# Varying a minibinder against a cupin type-2 domain-containing protein

The surface that this minibinder covered on its target, a cupin type-2 domain-containing protein, was mostly loops. It was rich in acidic side chains, with a few hydrophobic ones among them, a pair of basic residues on neighbouring strands, and the C-terminal tail of the chain. The binder was an 85-residue protein with three helices. All structures and binding effects described here were inferred by computation, and none was observed in an experiment.

Target sequence: MSDTDPVLKRSDEIDYDSVDAAEGMRKGVLIDDSDGAPNFAIRRFELDAGAEVPEHTNEIEHEQYVLAGEYVVGIGDEEYTVSAGDSLLIPAGVVHWYRNEGDQPGAFICAVPNGDDAIELVEE

Starting binder: HGDKSEAELQAFIAEQKALVEKLVEANEGKPLNFDNFMDKMSIIVKKKAKEKGFSEKQALLTIRALLKTYRRAVLERMRRRAAAQ

Modelled complex:
Amino acid sequence: MSDTDPVLKRSDEIDYDSVDAAEGMRKGVLIDDSDGAPNFAIRRFELDAGAEVPEHTNEIEHEQYVLAGEYVVGIGDEEYTVSAGDSLLIPAGVVHWYRNEGDQPGAFICAVPNGDDAIELVEE
Amino acid sequence: HGDKSEAELQAFIAEQKALVEKLVEANEGKPLNFDNFMDKMSIIVKKKAKEKGFSEKQALLTIRALLKTYRRAVLERMRRRAAAQ
Repeated sequence: MSDTDPVLKRSDEIDYDSVDAAEGMRKGVLIDDSDGAPNFAIRRFELDAGAEVPEHTNEIEHEQYVLAGEYVVGIGDEEYTVSAGDSLLIPAGVVHWYRNEGDQPGAFICAVPNGDDAIELVEE
Repeated sequence: HGDKSEAELQAFIAEQKALVEKLVEANEGKPLNFDNFMDKMSIIVKKKAKEKGFSEKQALLTIRALLKTYRRAVLERMRRRAAAQ
């Protein structure tokens, strides 16, 4: 049986950091294994008006729920215009990108499994 | 501040691309998340760039130049794994 204490974080307690690889995107880790969540992490991403996130891929799947805005998500060879309330599955290995050409910021929740956060750094 | 030559910057970028490939291979068997991996690479690149006298702008250009290399390395790794089945 889990002995993990309940955790509540208020919205103003979340630190958002710029994603250096993607100008105009910020990431906030909401709940993850450092809070005692053993199975997956929930993150919130913000996407500035006018931001374009380059093509990238993940080795694991990502599930997303759109919180705000209206923006384009490229997934493989398809493009989808998404808005608040939409849900997405981005399969492992599938190249995707984001383009927010609107005048409002976008935001989405992203759920990912735990288990790959311990990326080992190799000494130069 | 960004005084390093284009040739020096390209050599630095090539070094970090090689490091990306090495790190992807060193983490064989661990599923990789783009944003987690690139957050760690951002720390590494910014530290090395500062030590070698590259500007913060040049460090960011380097980080962004790694995206295609990371994508290629991950896809290659997944392809090899699938072929071994």

In each round, mutations were made to the incumbent, the best design up to that point, and the variant was compared with it. Target residues are labelled as such, and all others belong to the binder.

Round 1. L32S + R64S was predicted to weaken binding. In the starting design, loop residue L32 lay against target E59 and held it through backbone hydrogen bonds. R64, on helix 3, formed a salt bridge with target E23 and a hydrogen bond to the backbone of target D20. Serine may have been too small at either site, but the variant could not be placed reliably on the target.

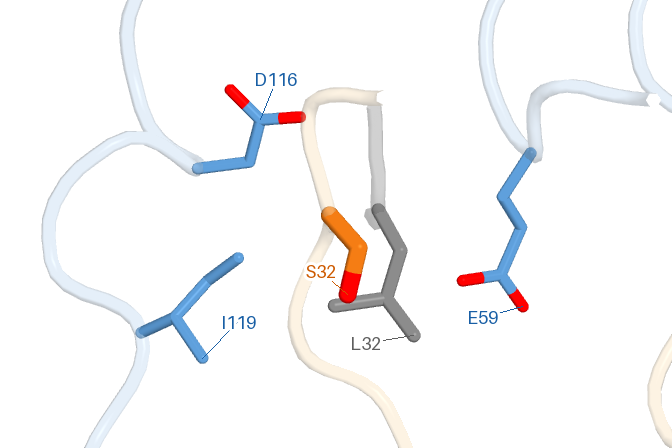
L32S is laid onto the earlier design's pose near target E59, D116 and I119, with the old side chain gray, the new one orange and target residues blue. In every panel, a dashed line is a polar contact in that particular model; the text follows the consensus of the predictions, so the two can differ.

Round 2. L67Y + R81Y was expected to reduce affinity. On helix 3, L67 had nestled against target A21 and P54, while R81 paired with target E59. No dependable complex emerged, so crowding by the larger ring at 67 and loss of the charge at 81 were only possible explanations.

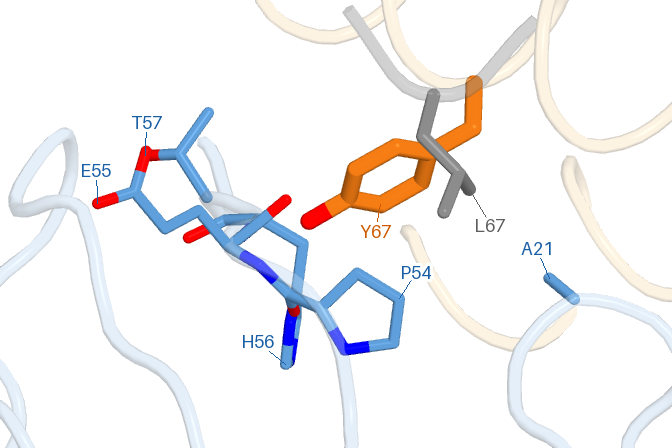
L67Y is overlaid on the earlier pose beside target A21, P54 and H56.

Round 3. K40E was predicted to diminish binding. This helix 2 lysine had donated a hydrogen bond to the backbone of target D117 and rested on target I119. The new binding mode was uncertain, but glutamate cannot donate that bond, and its charge probably suited this acidic stretch poorly.

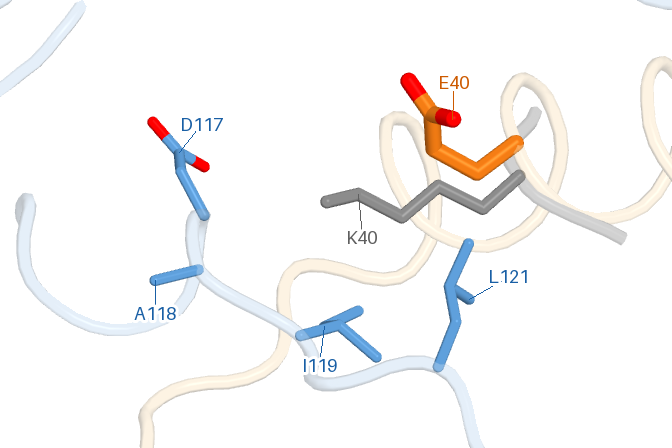
K40E is shown on the earlier pose with target D117, A118, I119 and L121.

Round 4. L23N was predicted to strengthen binding, and the variant became the incumbent. Like the leucine, the asparagine on helix 1 touched target L121, but it also formed a hydrogen bond to the backbone of target V122. An exposed tail offers unpaired backbone groups, which may explain why an amide suited it. Nearby, L19 gained contact with target E123 and K22 bonded to the backbone of target E124, although K40 lost its bond to target D117.

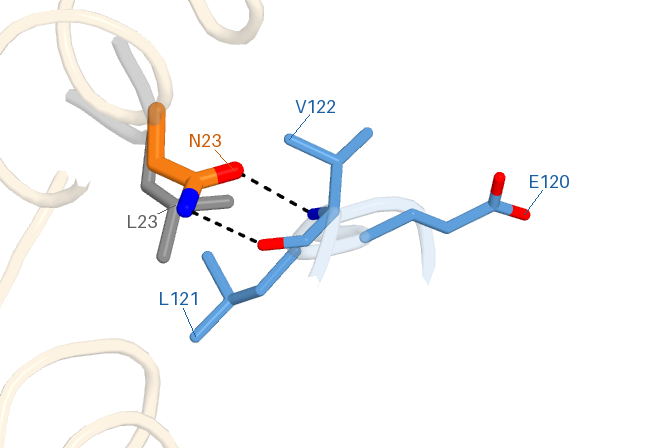
L23N appears beside target E120, L121 and V122.

Round 5. N27G + K46Q + R81E was expected to reduce affinity sharply. Loop residue N27 had contacted target I119 and the backbone of target E120, while K46 and R81 formed salt bridges with target D20 and E59, respectively. The variant had no convincing placement. A floppier loop, a lost positive charge and a new acid facing an acid could each have contributed.

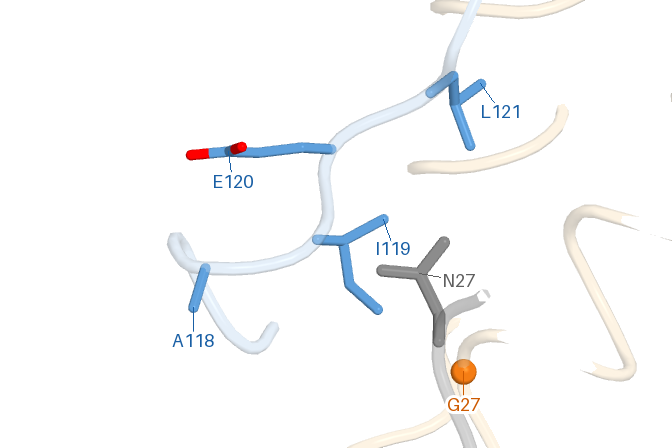
N27G is superimposed on the earlier pose near target A118, I119, E120 and L121.

Round 6. F34R + N36L + I44R was predicted to weaken binding greatly. Along helix 2, F34 had sat against target V19, A21 and H56, N36 against target I119, and I44 against target L121 and E123. Putting charges in place of two hydrophobic side chains plausibly spoiled the packing, though there was no trustworthy complex to confirm it.

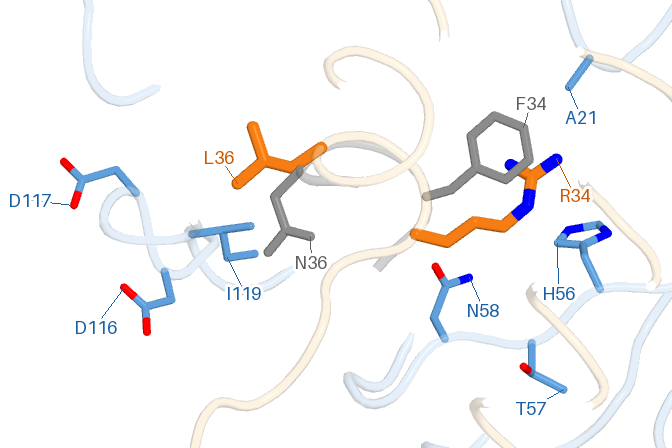
F34R and N36L are drawn with target A21, H56, N58, D116 and I119.

Round 7. With D35Q + Y70L, the prediction was diminished binding. D35 had formed salt bridges with target K27 and R43, the basic pair on the strands, and glutamine exchanged these for contact with target F45. Y70 had bonded to the backbone of target T57, whereas leucine found no lasting partner. Either polar loss could have accounted for the result.

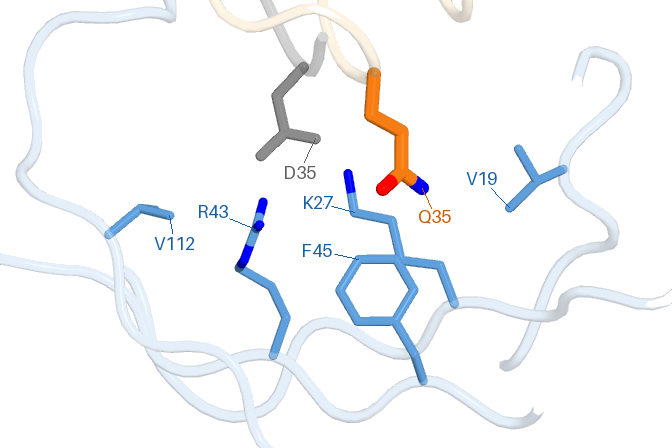
D35Q is shown among target K27, R43 and F45.

Round 8. A large reduction in affinity was expected from I44V + K46V + M78V. Each valine reached less of the target than the residue it replaced. Position 44 kept target E123 but lost target L121, position 46 lost its salt bridge to target D20, and position 78 kept target E59 and G93 but lost target A92. Valine seemed too short, though the cost could not be divided among the sites.

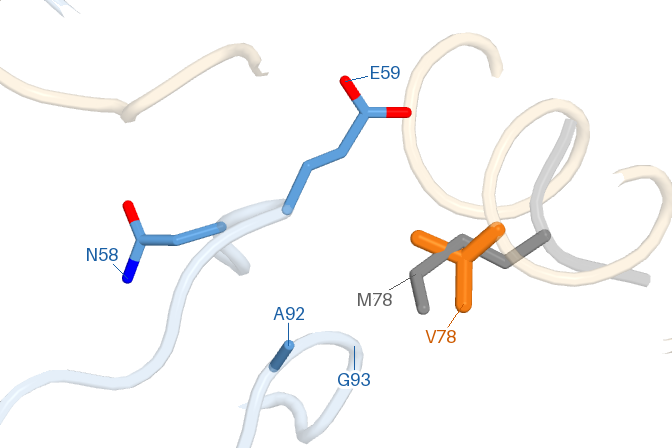
M78V is pictured with target N58, E59, A92 and G93.

Round 9. F34I alone was predicted to diminish binding severely. The phenylalanine had pressed against target V19, A21 and H56 while its backbone bonded to target N58, and the variant could not be positioned with confidence. Since isoleucine is also hydrophobic, the site apparently needed something more, probably the reach and flat face of an aromatic ring.

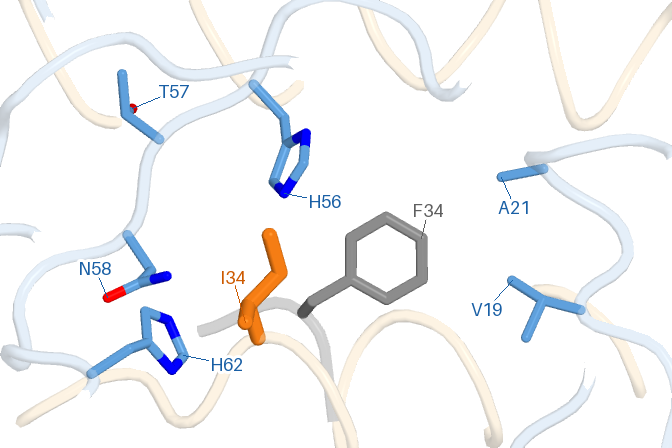
F34I appears with target V19, A21, H56 and N58.

Round 10. L19M + R77L was predicted to weaken binding by a wide margin. L19 had lain along target V122, E123 and E124, and R77 had formed a salt bridge with target E59. Removing that charge was the more drastic chemical change and so the likelier cause, but the mutations were not separated and the bound arrangement was unclear.

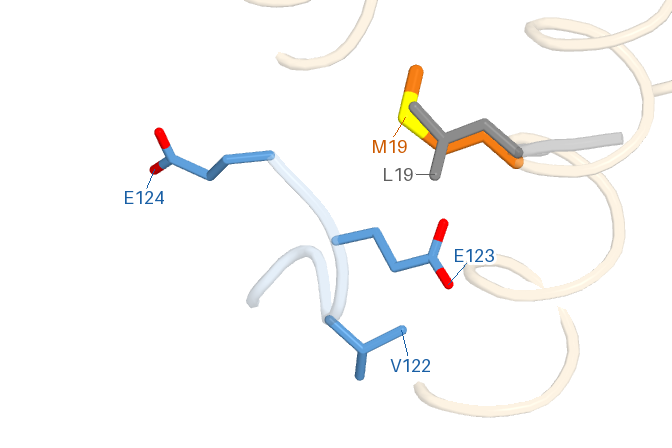
L19M is drawn alongside target V122, E123 and E124.

Round 11. L19F + R81H was expected to reduce affinity. Phenylalanine still met target V122 and E123 but no longer touched target E124. Histidine, shorter than arginine and mostly uncharged, gave up the salt bridge to target E59. A new hydrogen bond from N36 to target K27 apparently did not compensate.

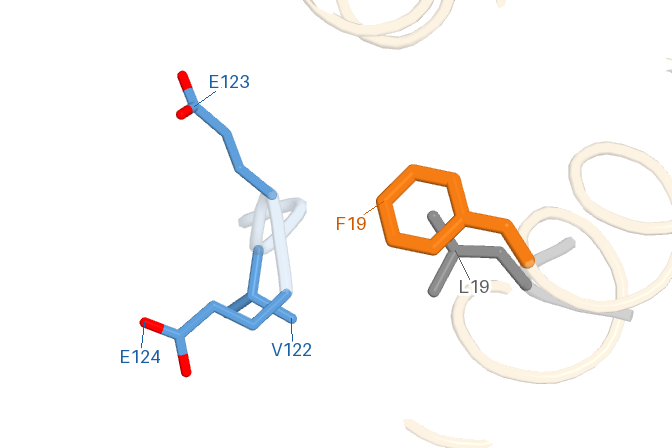
L19F is shown next to target V122, E123 and E124.

Round 12. For F37Q + K46I, much weaker binding was predicted. F37 had covered target L121, a hydrophobic contact for which glutamine is a poor substitute, and K46 had paired with target D20. The variant yielded no reliable pose. Every replacement of K46 so far had accompanied a large decline, suggesting that its charge mattered, although it had never changed alone.

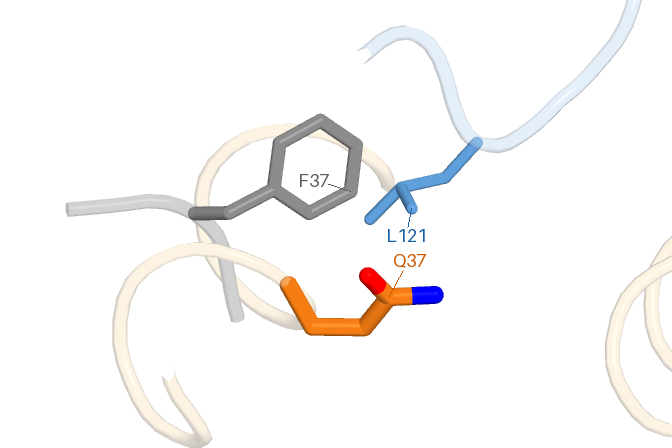
F37Q is pictured with target L121.

Round 13. N27I + R71T was predicted to boost binding, and both mutations joined L23N in the incumbent. Isoleucine lost the hydrogen bond to target E120 but stayed against target I119, plausibly as a better hydrophobic match. R71 had contacted target E55, H56 and V95, including a salt bridge to the glutamate, whereas threonine settled against target T57. R81 also lost its salt bridge to target E59, so neither ion pair seemed indispensable. Either mutation, or both, could have supplied the gain.

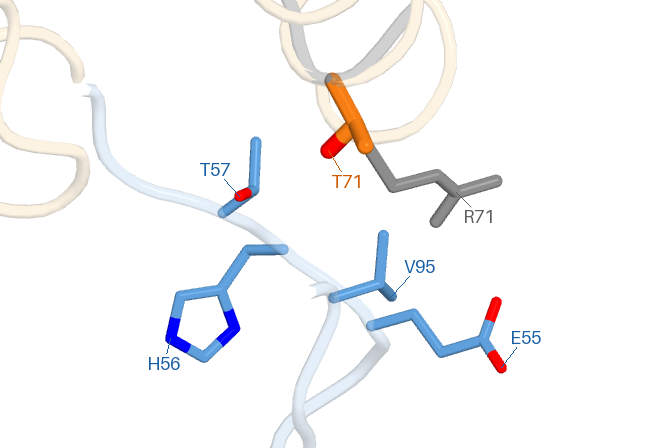
R71T appears among target E55, H56, T57 and V95.

Round 14. T71Q was predicted to weaken binding. Glutamine bonded to the backbone of target H56 and reached target V95, but gave up threonine's contact with target T57. This single change suggested that a compact side chain fitted the loop better, even when a longer one offered a hydrogen bond.

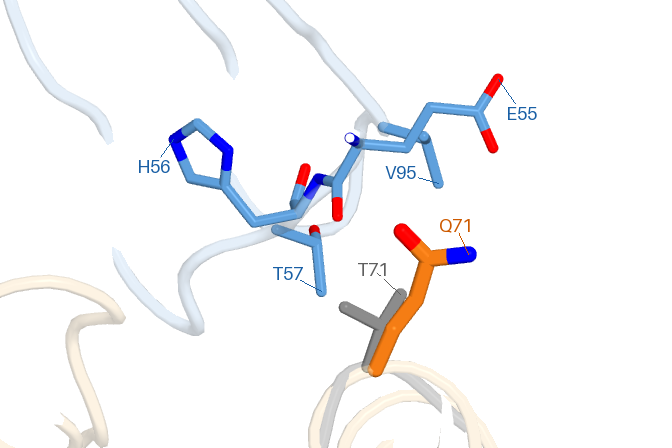
T71Q is drawn with target E55, H56, T57 and V95.

Round 15. L19V was expected to leave affinity about the same, and the incumbent kept its leucine. Valine retained contact with target E123 and E124 and lost target V122, which N23 now leaned against. The tail seemed to tolerate a smaller residue here, perhaps because a neighbour took up the slack.

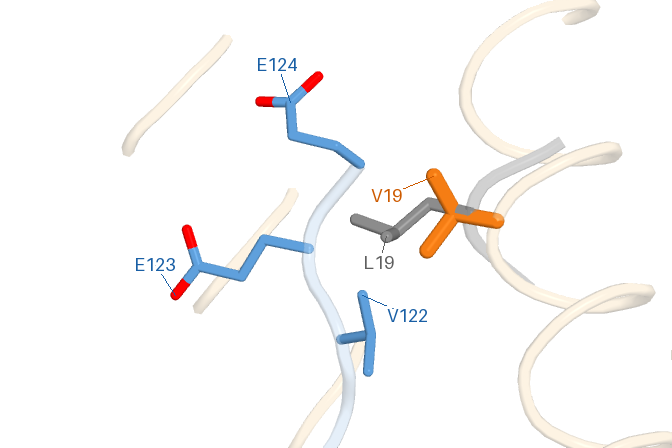
L19V is shown beside target V122, E123 and E124.

Round 16. R64K made little difference to predicted binding and was not retained. Lysine touched target P54 in place of the arginine's contacts with target D20, A21 and E23. The salt bridge to target E23 therefore looked dispensable, and its loss alone was unlikely to explain round 1.

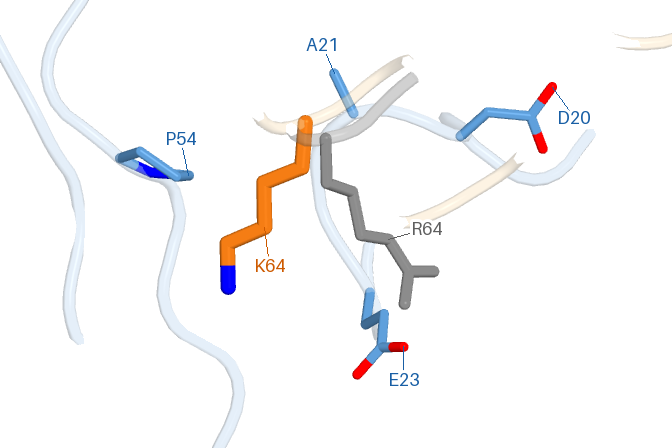
R64K is pictured near target D20, A21, E23 and P54.

Round 17. E25K + I43V + L67P was expected to enhance affinity, and all three mutations entered the incumbent. Positions 25 and 43 had no consistent contact with the target before or after, and proline touched target P54 as leucine had. Elsewhere, L32 gained contact with target I119, and N33 with target N58 and D116. The contacts at the mutated sites did not explain the gain, though E25K may have helped by making the binder more positive toward an acidic target.

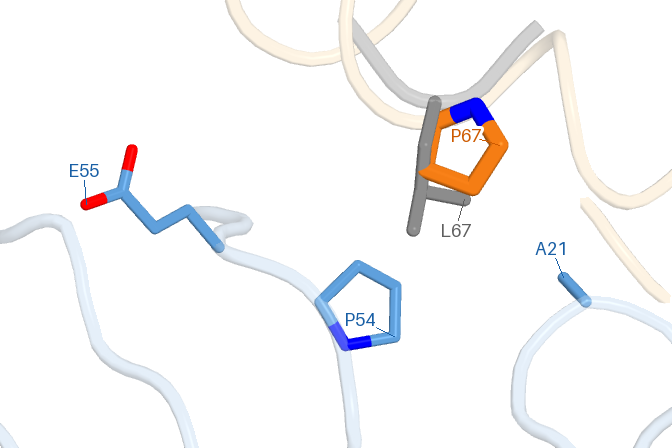
L67P appears with target A21, P54 and E55.

The best design overall was the round 17 variant, carrying L23N + E25K + N27I + I43V + L67P + R71T. It was predicted to bind far more strongly than the start, and its interface was modelled with confidence.

Final binder: HGDKSEAELQAFIAEQKALVEKNVKAIEGKPLNFDNFMDKMSVIVKKKAKEKGFSEKQALLTIRALPKTYTRAVLERMRRRAAAQ

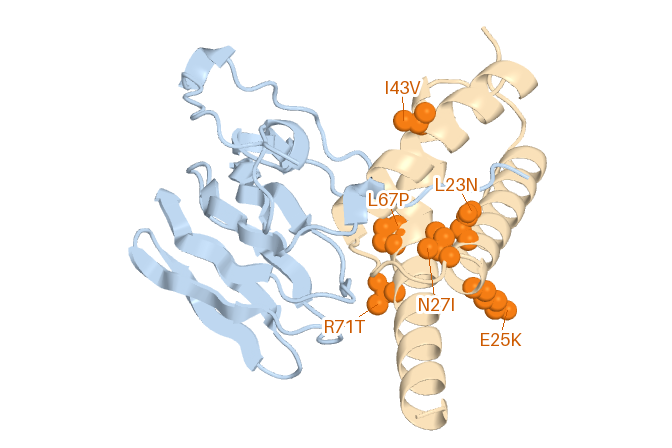
The whole final complex is shown with the target pale blue, the binder pale orange and the side chains that differ from the start as orange spheres.

Taken together, the predictions favored an interface built around helix 2. The clearest preferences were an aromatic ring at 34, against target H56, and lysine over glutamate at 40, beside target I119. Combined mutations gave less direct support for an acid at 35 facing target K27 and R43, sizeable hydrophobic residues at 37 and 44 over target L121, and a positive charge at 46 for target D20.

On the flanking segments, the predictions favored asparagine at 23 to bond with the backbone of the target's tail, and a compact threonine at 71. More tentatively, they supported isoleucine at 27, leucine at 32, proline at 67, tyrosine at 70, and arginine at 77 and methionine at 78 around target E59. Position 19 tolerated valine, and position 64 tolerated lysine. The changes to avoid, by these predictions, were removing the ring at 34, placing new acids beside the target's acidic stretches, neutralizing the charges at 35, 46 or 77, and putting short or polar side chains at 37 and 44.